# An antibody at the helix and strand of a UPF0102 protein

One lysine on a helix of our target is surrounded, in the starting model, by three antibody tyrosines and an aspartate. The target is UPF0102 protein GXZ49_02365, from an unclassified member of the Bacteroidota, and the binder is an antibody Fv. Every structure and binding effect we discuss comes from calculation, not experiment.

Target sequence: MSDFHILGKKGEELAAEFLKKEGYTILEKNWTAGKLEIDVIARKEDEIIFVEVKTRSDNYLATPESAVNTKKQRSIISAANRYLKKNRIDMESRFDIITLVKEKDNFIIDHIKNAFYHTPYL

Starting Fv: VH: QVQLVQSGSELKKPGASVKVSCKASGYTSTLYAENWVRQAPGQGLEWMGWITELLDKPTYAQGFTGRFVFSLDTSVSTAYLQISSLKAEDTAVYYCARSYAPFIRIVNGGEDDTVWGQGTTVTVSS VL: DIQMTQSPSTLSASVGDRVTITCRASQSVDDYLAWYQQKPGKAPKLLIYKANNLKSGVPSRFSGSGSGTEFTLTISSLQPDDFATYYCQQNGSLTRTFGQGTKLEIK

Backbone model:
């Protein structure tokens, strides 16, 4: 029971290190504003990327998108809008998921780009 | 570009010790591991094991669990191989190589970016 | 540890020839196999990763195939620069294992 907290902390640091290697600039880690949370905020070229980090210790790989339900997606989008307004950012935004799955002796890192979209009000 | 630069050649007597260094320049990451590879004269490549800052102990290949010690100094981006009680059969070129740690798997990852040092010749003769 | 066996140990060929080098694993390594080229006095150079992916900058006459326990490296038309020793390496486990090498000689 004692290890999930430790795994979660390492997961977000591993995700940030992976993004840096892939040419992203890390802007924020564990950004909060009230109840709003974003695990990692990064930038690459002309995009700002809001990243949800999911860590699993079992063999759960059905669909990465299903790991972030609609309610969680809306929360992340709200948090992203708050961040963009506060920092006066008008760049293209992207919502990604990074999953870290422990499988026996391996950590499998999967970066799902454009995992969900902001659905603007019509 | 990332480069791995190893320390210079060593000439040693049996029973001595040697410490080979491998310094990384350019981009580095905590996701990498430093590998050590031995090649005796006229022989093939032998993987000796790896070390990473993500774990508290190195991994040694079978046959390299005794006189061979890997260490890291992350403050200067340098890996070390120390060989104690040198024997004539330790005469070889020793390479360092950097890759993702073996337990890190990237789904649909990019090109393999493994980088090799230039090699360090250790000669043990009486 | 997973054992890797290359054949042949030595191969003589002429410029322009098509050559094939094989590598067999003692147990499945899926597609986690690399091919290296090494010239005397130099560090190994990665040619092929994950069985069949050509490293950027490597000539297209090099190709890899196979999965599981049997793999091949093919050079479709030998050039003078291709005379070297070739190694396979499995990286499908927490350990790594090289094959014993194949020396490719002129004539």
């Amino acid at each position: 029971m004692s290890d999930f907290h430790i795994l979660g902390k390492k997961g977000e640091e591993l995700a940030a290190e992976f993004l840096k290697k892939e040419g992203y600039t890390i802007l924020e880690k564990n950004w909060t504003a009230g109840k709003l949370e974003i695990d990692v905020i990064a930038r690459k070229e002309d995009e700002i990327i809001f990243v949800e980090v999911k860590t699993r210790s079992d063999n759960y790989l059905a669909t990465p998108e299903s790991a972030v339900n609609t309610k969680k997606q809306r929360s992340i989008i709200s948090a992203a809008n708050r961040y963009l307004k506060k920092n006066r950012i008008d760049m293209e935004s992207r919502f990604d998921i990074i999953t870290l799955v422990k499988e026996k002796d391996n950590f499998i890192i999967d970066h799902i780009k454009n995992a969900f979209y902001h659905t603007p009000y019509l | 570009q990332v480069q791995l630069v190893q320390s210079g050649s060593e000439l040693k007597k049996p029973g001595a010790s040697v410490k080979v260094s491998c310094k990384a320049s350019g981009y580095t990451s905590t996701l990498y591991a430093e590998n050590w590879v031995r090649q005796a004269p006229g022989q093939g490549l032998e993987w000796m094991g790896w070390i990473t800052e993500l774990l508290d102990k190195p991994t040694y290949a079978q046959g390299f669990t005794g006189r061979f010690v890997f260490s890291l100094d992350t403050s200067v981006s340098t890996a070390y191989l120390q060989i104690s009680s040198l024997k004539a059969e330790d005469t070889a070129v020793y390479y360092c190589a950097r890759s993702y740690a073996p337990f890190i798997r990237i789904v649909n990852g990019g090109e393999d970016d493994t980088v090799w040092g230039q090699g360090t010749t250790v000669t043990v003769s009486s | 540890d997973i054992q890797m066996t290359q054949s042949p140990s030595t191969l003589s060929a002429s410029v322009g020839d098509r050559v094939t080098i094989t590598c067999r694993a003692s147990q499945s390594v899926d597609d986690y196999l690399a091919w290296y080229q090494q010239k005397p006095g130099k560090a190994p150079k990665l040619l092929i990763y994950k069985a069949n992916n050509l490293k950027s900058g490597v000539p297209s006459r090099f190709s890899g195939s196979g999965s599981g326990t049997e793999f091949t490296l093919t050079i479709s038309s030998l050039q003078p620069d291709d005379f070297a020793t070739y190694y396979c390496q499995q990286n499908g486990s927490l350990t790594r294992t090289f094959g014993q090498g194949t020396k490719l000689e002129i004539k």

H: and L: mark the heavy and light chains, target residues have no prefix, and numbering runs sequentially along each chain.

Our lysine is Lys21. It meets H:Tyr27, H:Tyr32 and H:Tyr100, and forms a salt bridge with H:Asp113. Nearby, CDR-H3 runs along a target strand, making backbone hydrogen bonds to Phe107 and Ile109. Each trial mutates the incumbent, our best design so far.

## 1. H:Tyr27, H:Ile106 and L:Leu94

We begin with phenylalanine in place of H:Tyr27, glycine in place of H:Ile106 and isoleucine in place of L:Leu94. The combination is predicted to be severely damaging.

Originally, H:Tyr27 hydrogen-bonds to the Lys21 backbone, H:Ile106 rests against Phe18 and Ile109, and L:Leu94 touches Asp105. The variant has no reliable placement. Losing a hydroxyl or a hydrophobic side chain could matter, but we cannot separate the three effects.

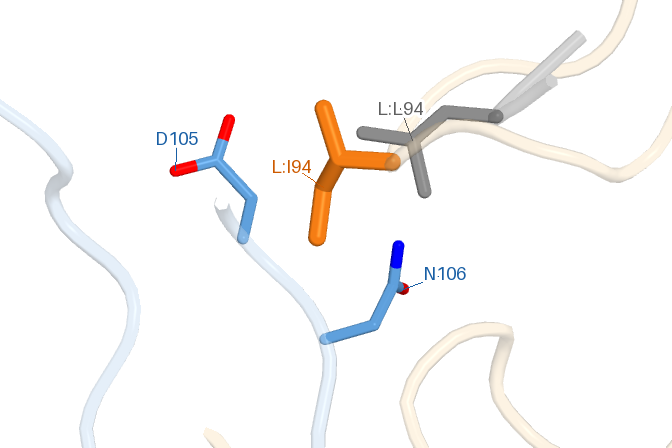
Isoleucine in place of L:Leu94 near Asp105 and Asn106, with the old side chain gray, the new one orange and target residues blue. Only one of the repeated predictions is pictured each time, with dashes for its possible hydrogen bonds; a bond that most other predictions lack is treated as absent in the text.

## 2. H:Arg105

Histidine in place of H:Arg105, in CDR-H3, is far inferior by the score.

The arginine lies against Asn106 and Ile108 while its backbone pairs with Phe107 and Ile109. With histidine, the docking becomes uncertain. Perhaps a short, rigid ring cannot cover the strand as a long, flexible side chain does.

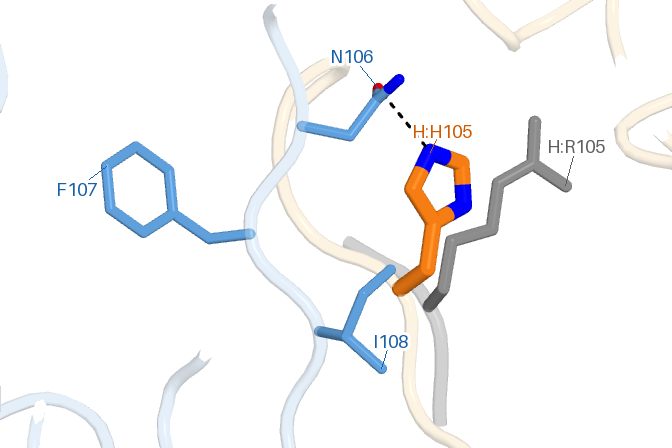
Histidine in place of H:Arg105, beside Asn106, Phe107 and Ile108.

## 3. H:Thr30, H:Val107 and L:Thr95

Next come isoleucine in place of H:Thr30, proline in place of H:Val107 and arginine in place of L:Thr95. Together they are predicted to be very damaging.

H:Thr30 only grazes Glu17, and L:Thr95 has no lasting contact, but H:Val107 touches Asp110 and pairs its backbone with Ile109. The variant finds no convincing fit. Proline lacks the amide hydrogen used in strand pairing, making it a suspect, though it is not tested alone.

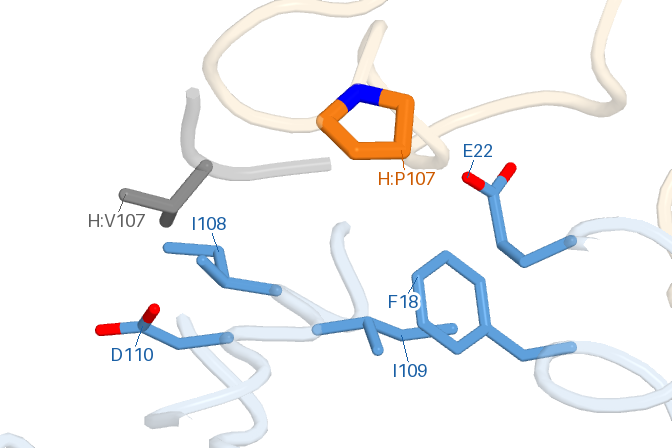
Proline in place of H:Val107, laid onto the earlier pose near Ile108, Ile109 and Asp110.

## 4. H:Phe103

With leucine in place of H:Phe103, the design is greatly inferior by the score.

This CDR-H3 phenylalanine makes a backbone hydrogen bond to Phe107. Leucine could offer the same bond, yet the complex is no longer modelled with confidence. That contact does not explain the result; the ring may support the loop's shape.

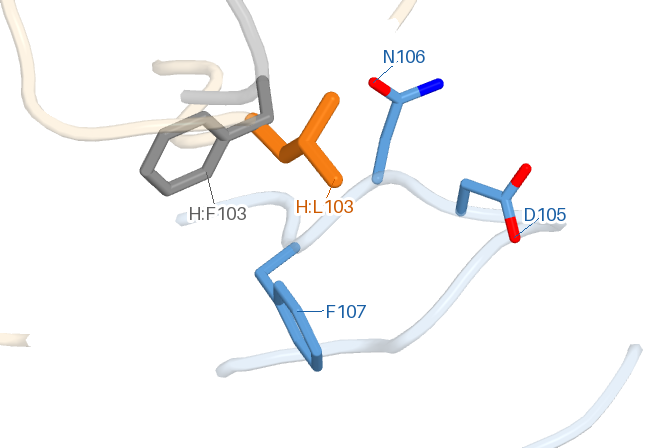
Leucine in place of H:Phe103, near Asp105, Asn106 and Phe107.

## 5. L:Leu94

Asparagine in place of L:Leu94, in CDR-L3, is predicted to be damaging.

Leucine leans on Asp105 in a target loop, whereas asparagine keeps no steady contact. A polar side chain might seem a natural partner for aspartate, but here leucine's close fit appears more useful.

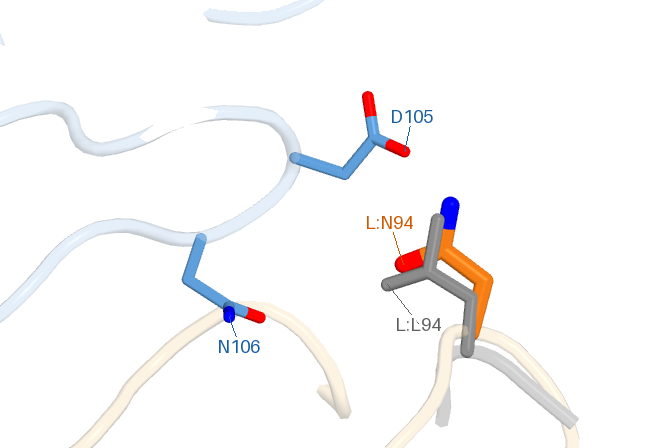
Asparagine in place of L:Leu94, with Asp105 and Asn106.

## 6. H:Phe103

Now we put tryptophan in place of H:Phe103, and the result is far inferior by the score.

Instead of the backbone pairing with Phe107, we have an unresolved interface. Leucine keeps the hydrophobicity and tryptophan the aromaticity, yet neither suffices. I infer that phenylalanine's particular size and shape matter.

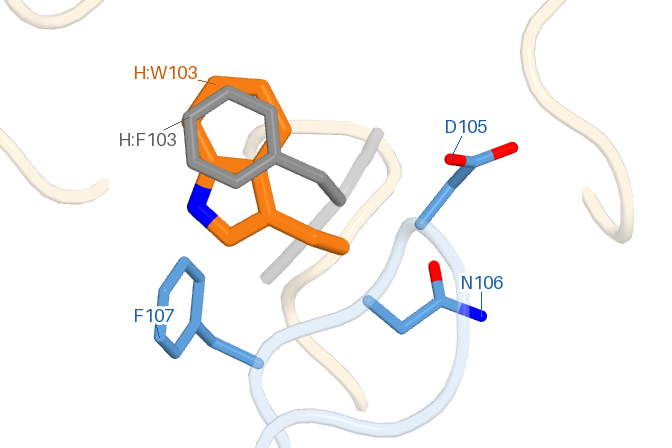
Tryptophan in place of H:Phe103, superimposed on the earlier pose near Asp105, Asn106 and Phe107.

## 7. H:Ser29, H:Leu31 and H:Ile104

Take histidine in place of H:Ser29, isoleucine in place of H:Leu31 and tyrosine in place of H:Ile104. This set is predicted to be highly damaging.

In the incumbent, H:Leu31 sits against Glu17 and Phe18, H:Ser29 brushes Glu17, and H:Ile104 skims Phe107 and Ile109. No dependable arrangement emerges afterward. Two added rings and a shifted branch might crowd the interface, but no single cause stands out.

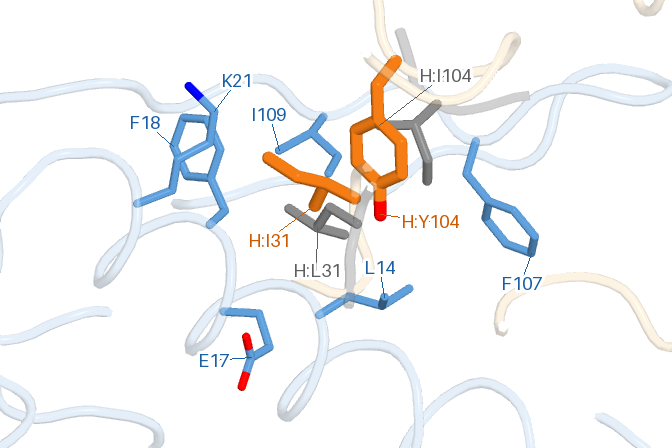
Tyrosine in place of H:Ile104 and isoleucine in place of H:Leu31, laid onto the earlier pose near Glu17, Phe18, Phe107 and Ile109.

## 8. H:Phe103, H:Arg105 and H:Ile106

Within CDR-H3, we try aspartate in place of H:Phe103, tryptophan in place of H:Arg105 and leucine in place of H:Ile106. By the score, the variant is vastly inferior.

The original residues pair with the strand and reach Phe18; their replacements leave the binding geometry undetermined. Two of these positions are already sensitive to single mutations, so we learn little about the leucine.

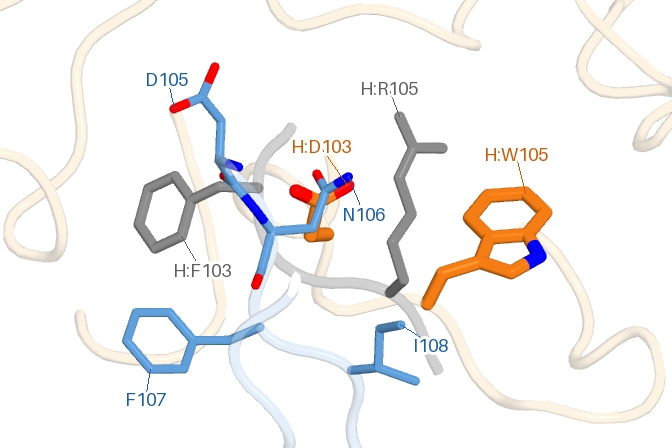
Aspartate in place of H:Phe103 and tryptophan in place of H:Arg105, overlaid on the earlier pose beside Asp105 through Ile108.

## 9. H:Tyr27, H:Phe103 and L:Leu94

Glutamine in place of H:Tyr27, threonine in place of H:Phe103 and arginine in place of L:Leu94 are jointly predicted to be severely damaging.

The old contacts are with Lys21, Phe107 and Asp105, respectively, and the new ones cannot be assigned reliably. Arginine could in principle pair with Asp105, but losing the phenylalanine may mask any benefit.

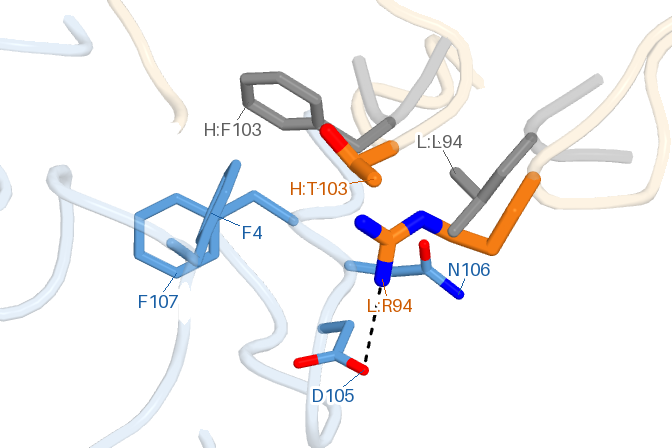
Threonine in place of H:Phe103 and arginine in place of L:Leu94, with Phe4, Asp105, Asn106 and Phe107.

## 10. H:Phe103, H:Ile104 and H:Ile106

Here we put valine in place of each of H:Phe103, H:Ile104 and H:Ile106. The design is far inferior by the score.

These residues face Phe107, Ile109 and Phe18, and the valine variant has no trustworthy docking. Valine generally suits strands, but all three side chains shrink. Lost hydrophobic volume is plausible, although the H:Phe103 mutation alone might be enough.

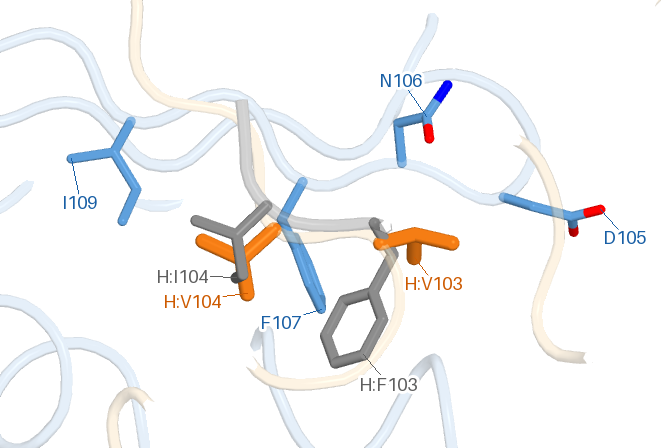
Valine in place of H:Phe103 and H:Ile104, near Asn106, Phe107 and Ile109.

## 11. H:Gly109

Glutamine in place of H:Gly109, further along CDR-H3, is predicted to be advantageous.

Neither residue touches the target consistently, so contacts offer no explanation. Replacing glycine restricts the backbone, which might steady the loop. This variant becomes the incumbent.

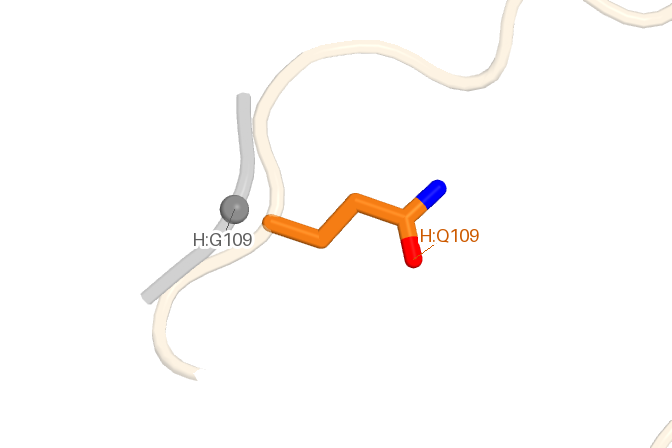
Glutamine in place of H:Gly109, with no target residue close enough to draw.

## 12. H:Thr28, H:Thr30 and L:Arg96

We add serine in place of H:Thr28, isoleucine in place of H:Thr30 and tyrosine in place of L:Arg96. The result is superior by the score.

Where H:Thr30 merely grazes Glu17, isoleucine settles against both Leu14 and Glu17, plausibly burying more nonpolar helix surface. H:Ser28 gains a faint touch on Glu17, L:Tyr96 stays clear like its predecessor, and H:Arg105 gains a hydrogen bond to Asn106.

Credit belongs to the set, and all three carry forward. The same isoleucine appears in trial 3, suggesting that its companions cause the trouble there.

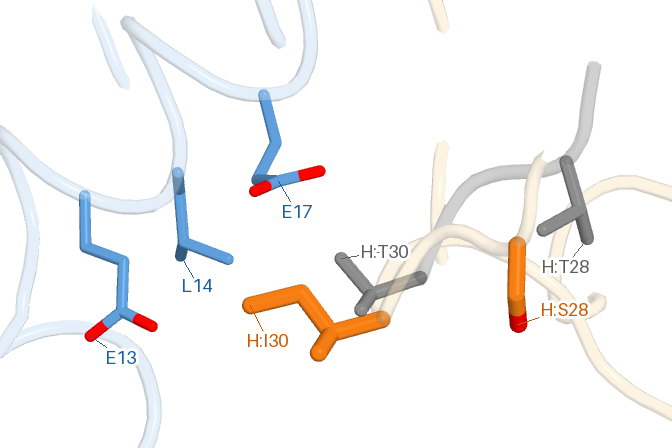
Isoleucine in place of H:Thr30 and serine in place of H:Thr28, beside Glu13, Leu14 and Glu17.

## 13. H:Leu54

Valine in place of H:Leu54, in CDR-H2, is predicted to be tolerated, scoring about the same.

The leucine, initially against Leu14, now lies against Leu7; valine touches both Leu7 and Lys10. Meanwhile, H:Ile104 shifts from Phe107 to Ile109, and H:Arg105 loses its hydrogen bond to Asn106. Gains and losses may cancel, and the incumbent keeps its leucine.

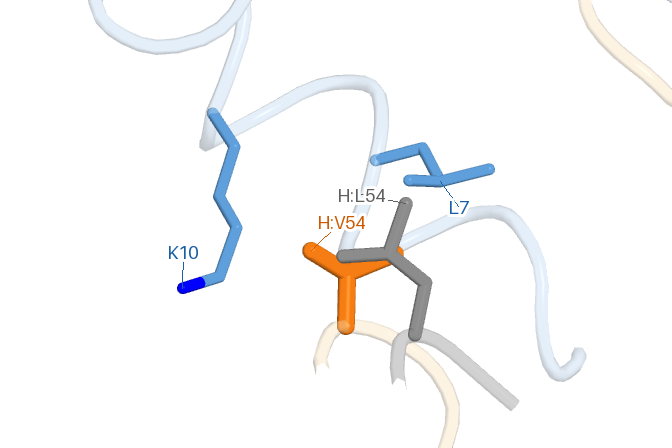
Valine in place of H:Leu54, with Leu7 and Lys10.

## 14. H:Tyr100

Leucine in place of H:Tyr100, in CDR-H3, is predicted to be advantageous.

The tyrosine presses against Lys21, while leucine hardly reaches it. H:Tyr32 also loses contact with the lysine, but H:Leu31 and H:Ile106 gain it. Removing the ring may let these aliphatic side chains meet the lysine's hydrocarbon stem. H:Ile104 again moves from Phe107 to Ile109, and the hydrogen bond from H:Arg105 to Asn106 disappears. We keep this mutation.

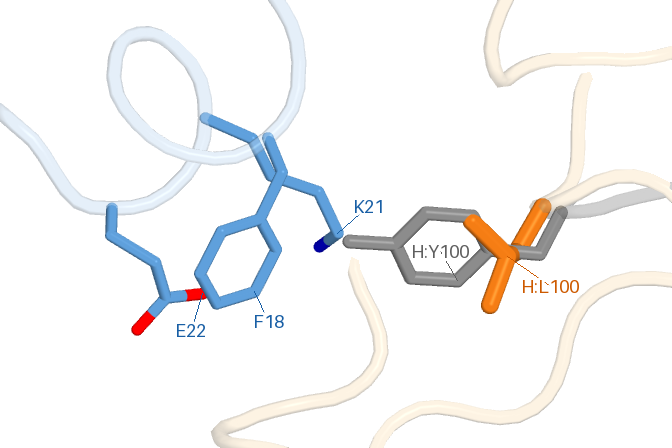
Leucine in place of H:Tyr100, near Phe18, Lys21 and Glu22.

## What the target favors

The best design carries H:Ser28, H:Ile30, H:Leu100, H:Gln109 and L:Tyr96. It is far superior to the start by the score, with a confidently predicted interface.

Final Fv: VH: QVQLVQSGSELKKPGASVKVSCKASGYSSILYAENWVRQAPGQGLEWMGWITELLDKPTYAQGFTGRFVFSLDTSVSTAYLQISSLKAEDTAVYYCARSLAPFIRIVNQGEDDTVWGQGTTVTVSS VL: DIQMTQSPSTLSASVGDRVTITCRASQSVDDYLAWYQQKPGKAPKLLIYKANNLKSGVPSRFSGSGSGTEFTLTISSLQPDDFATYYCQQNGSLTYTFGQGTKLEIK

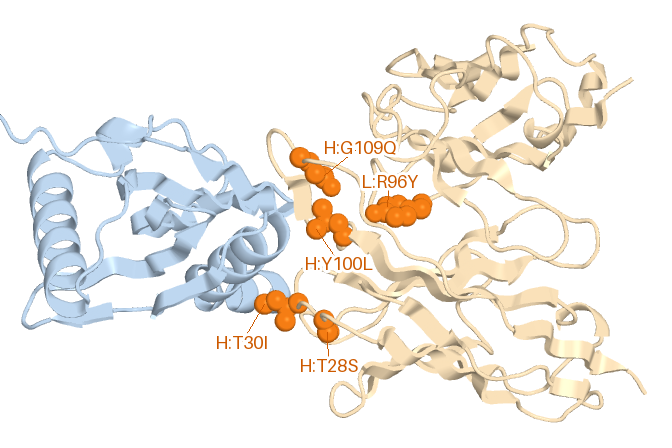
The final complex, with the target pale blue, the binder pale orange and side chains that differ from the start as orange spheres.

Along the strand, the predictions favor backbone pairing from H:Phe103, H:Arg105 and H:Val107 to Phe107 and Ile109. Keep the phenylalanine, which now also touches Leu7, and the long arginine across Asn106 and Ile108. Beside them, L:Leu94 suits Asp105 better than asparagine does.

Along the helix, the favored design places aliphatic side chains at H:Ile30, H:Leu31 and H:Ile106, covering Leu14, Phe18 and Lys21. H:Tyr27 and H:Ser29 supply hydrogen bonds to Glu17, and H:Asp113 supplies the countercharge for Lys21. Leucine is preferred to tyrosine at H:100, glutamine to glycine at H:109, and either leucine or valine serves at H:54. The like charges of H:Asp56 and Asp3 remain an untested liability.

Above all, the predictions favor leaving the strand-pairing segment intact: avoid resizing H:Phe103 or putting histidine in place of H:Arg105, and be wary of proline or glycine there.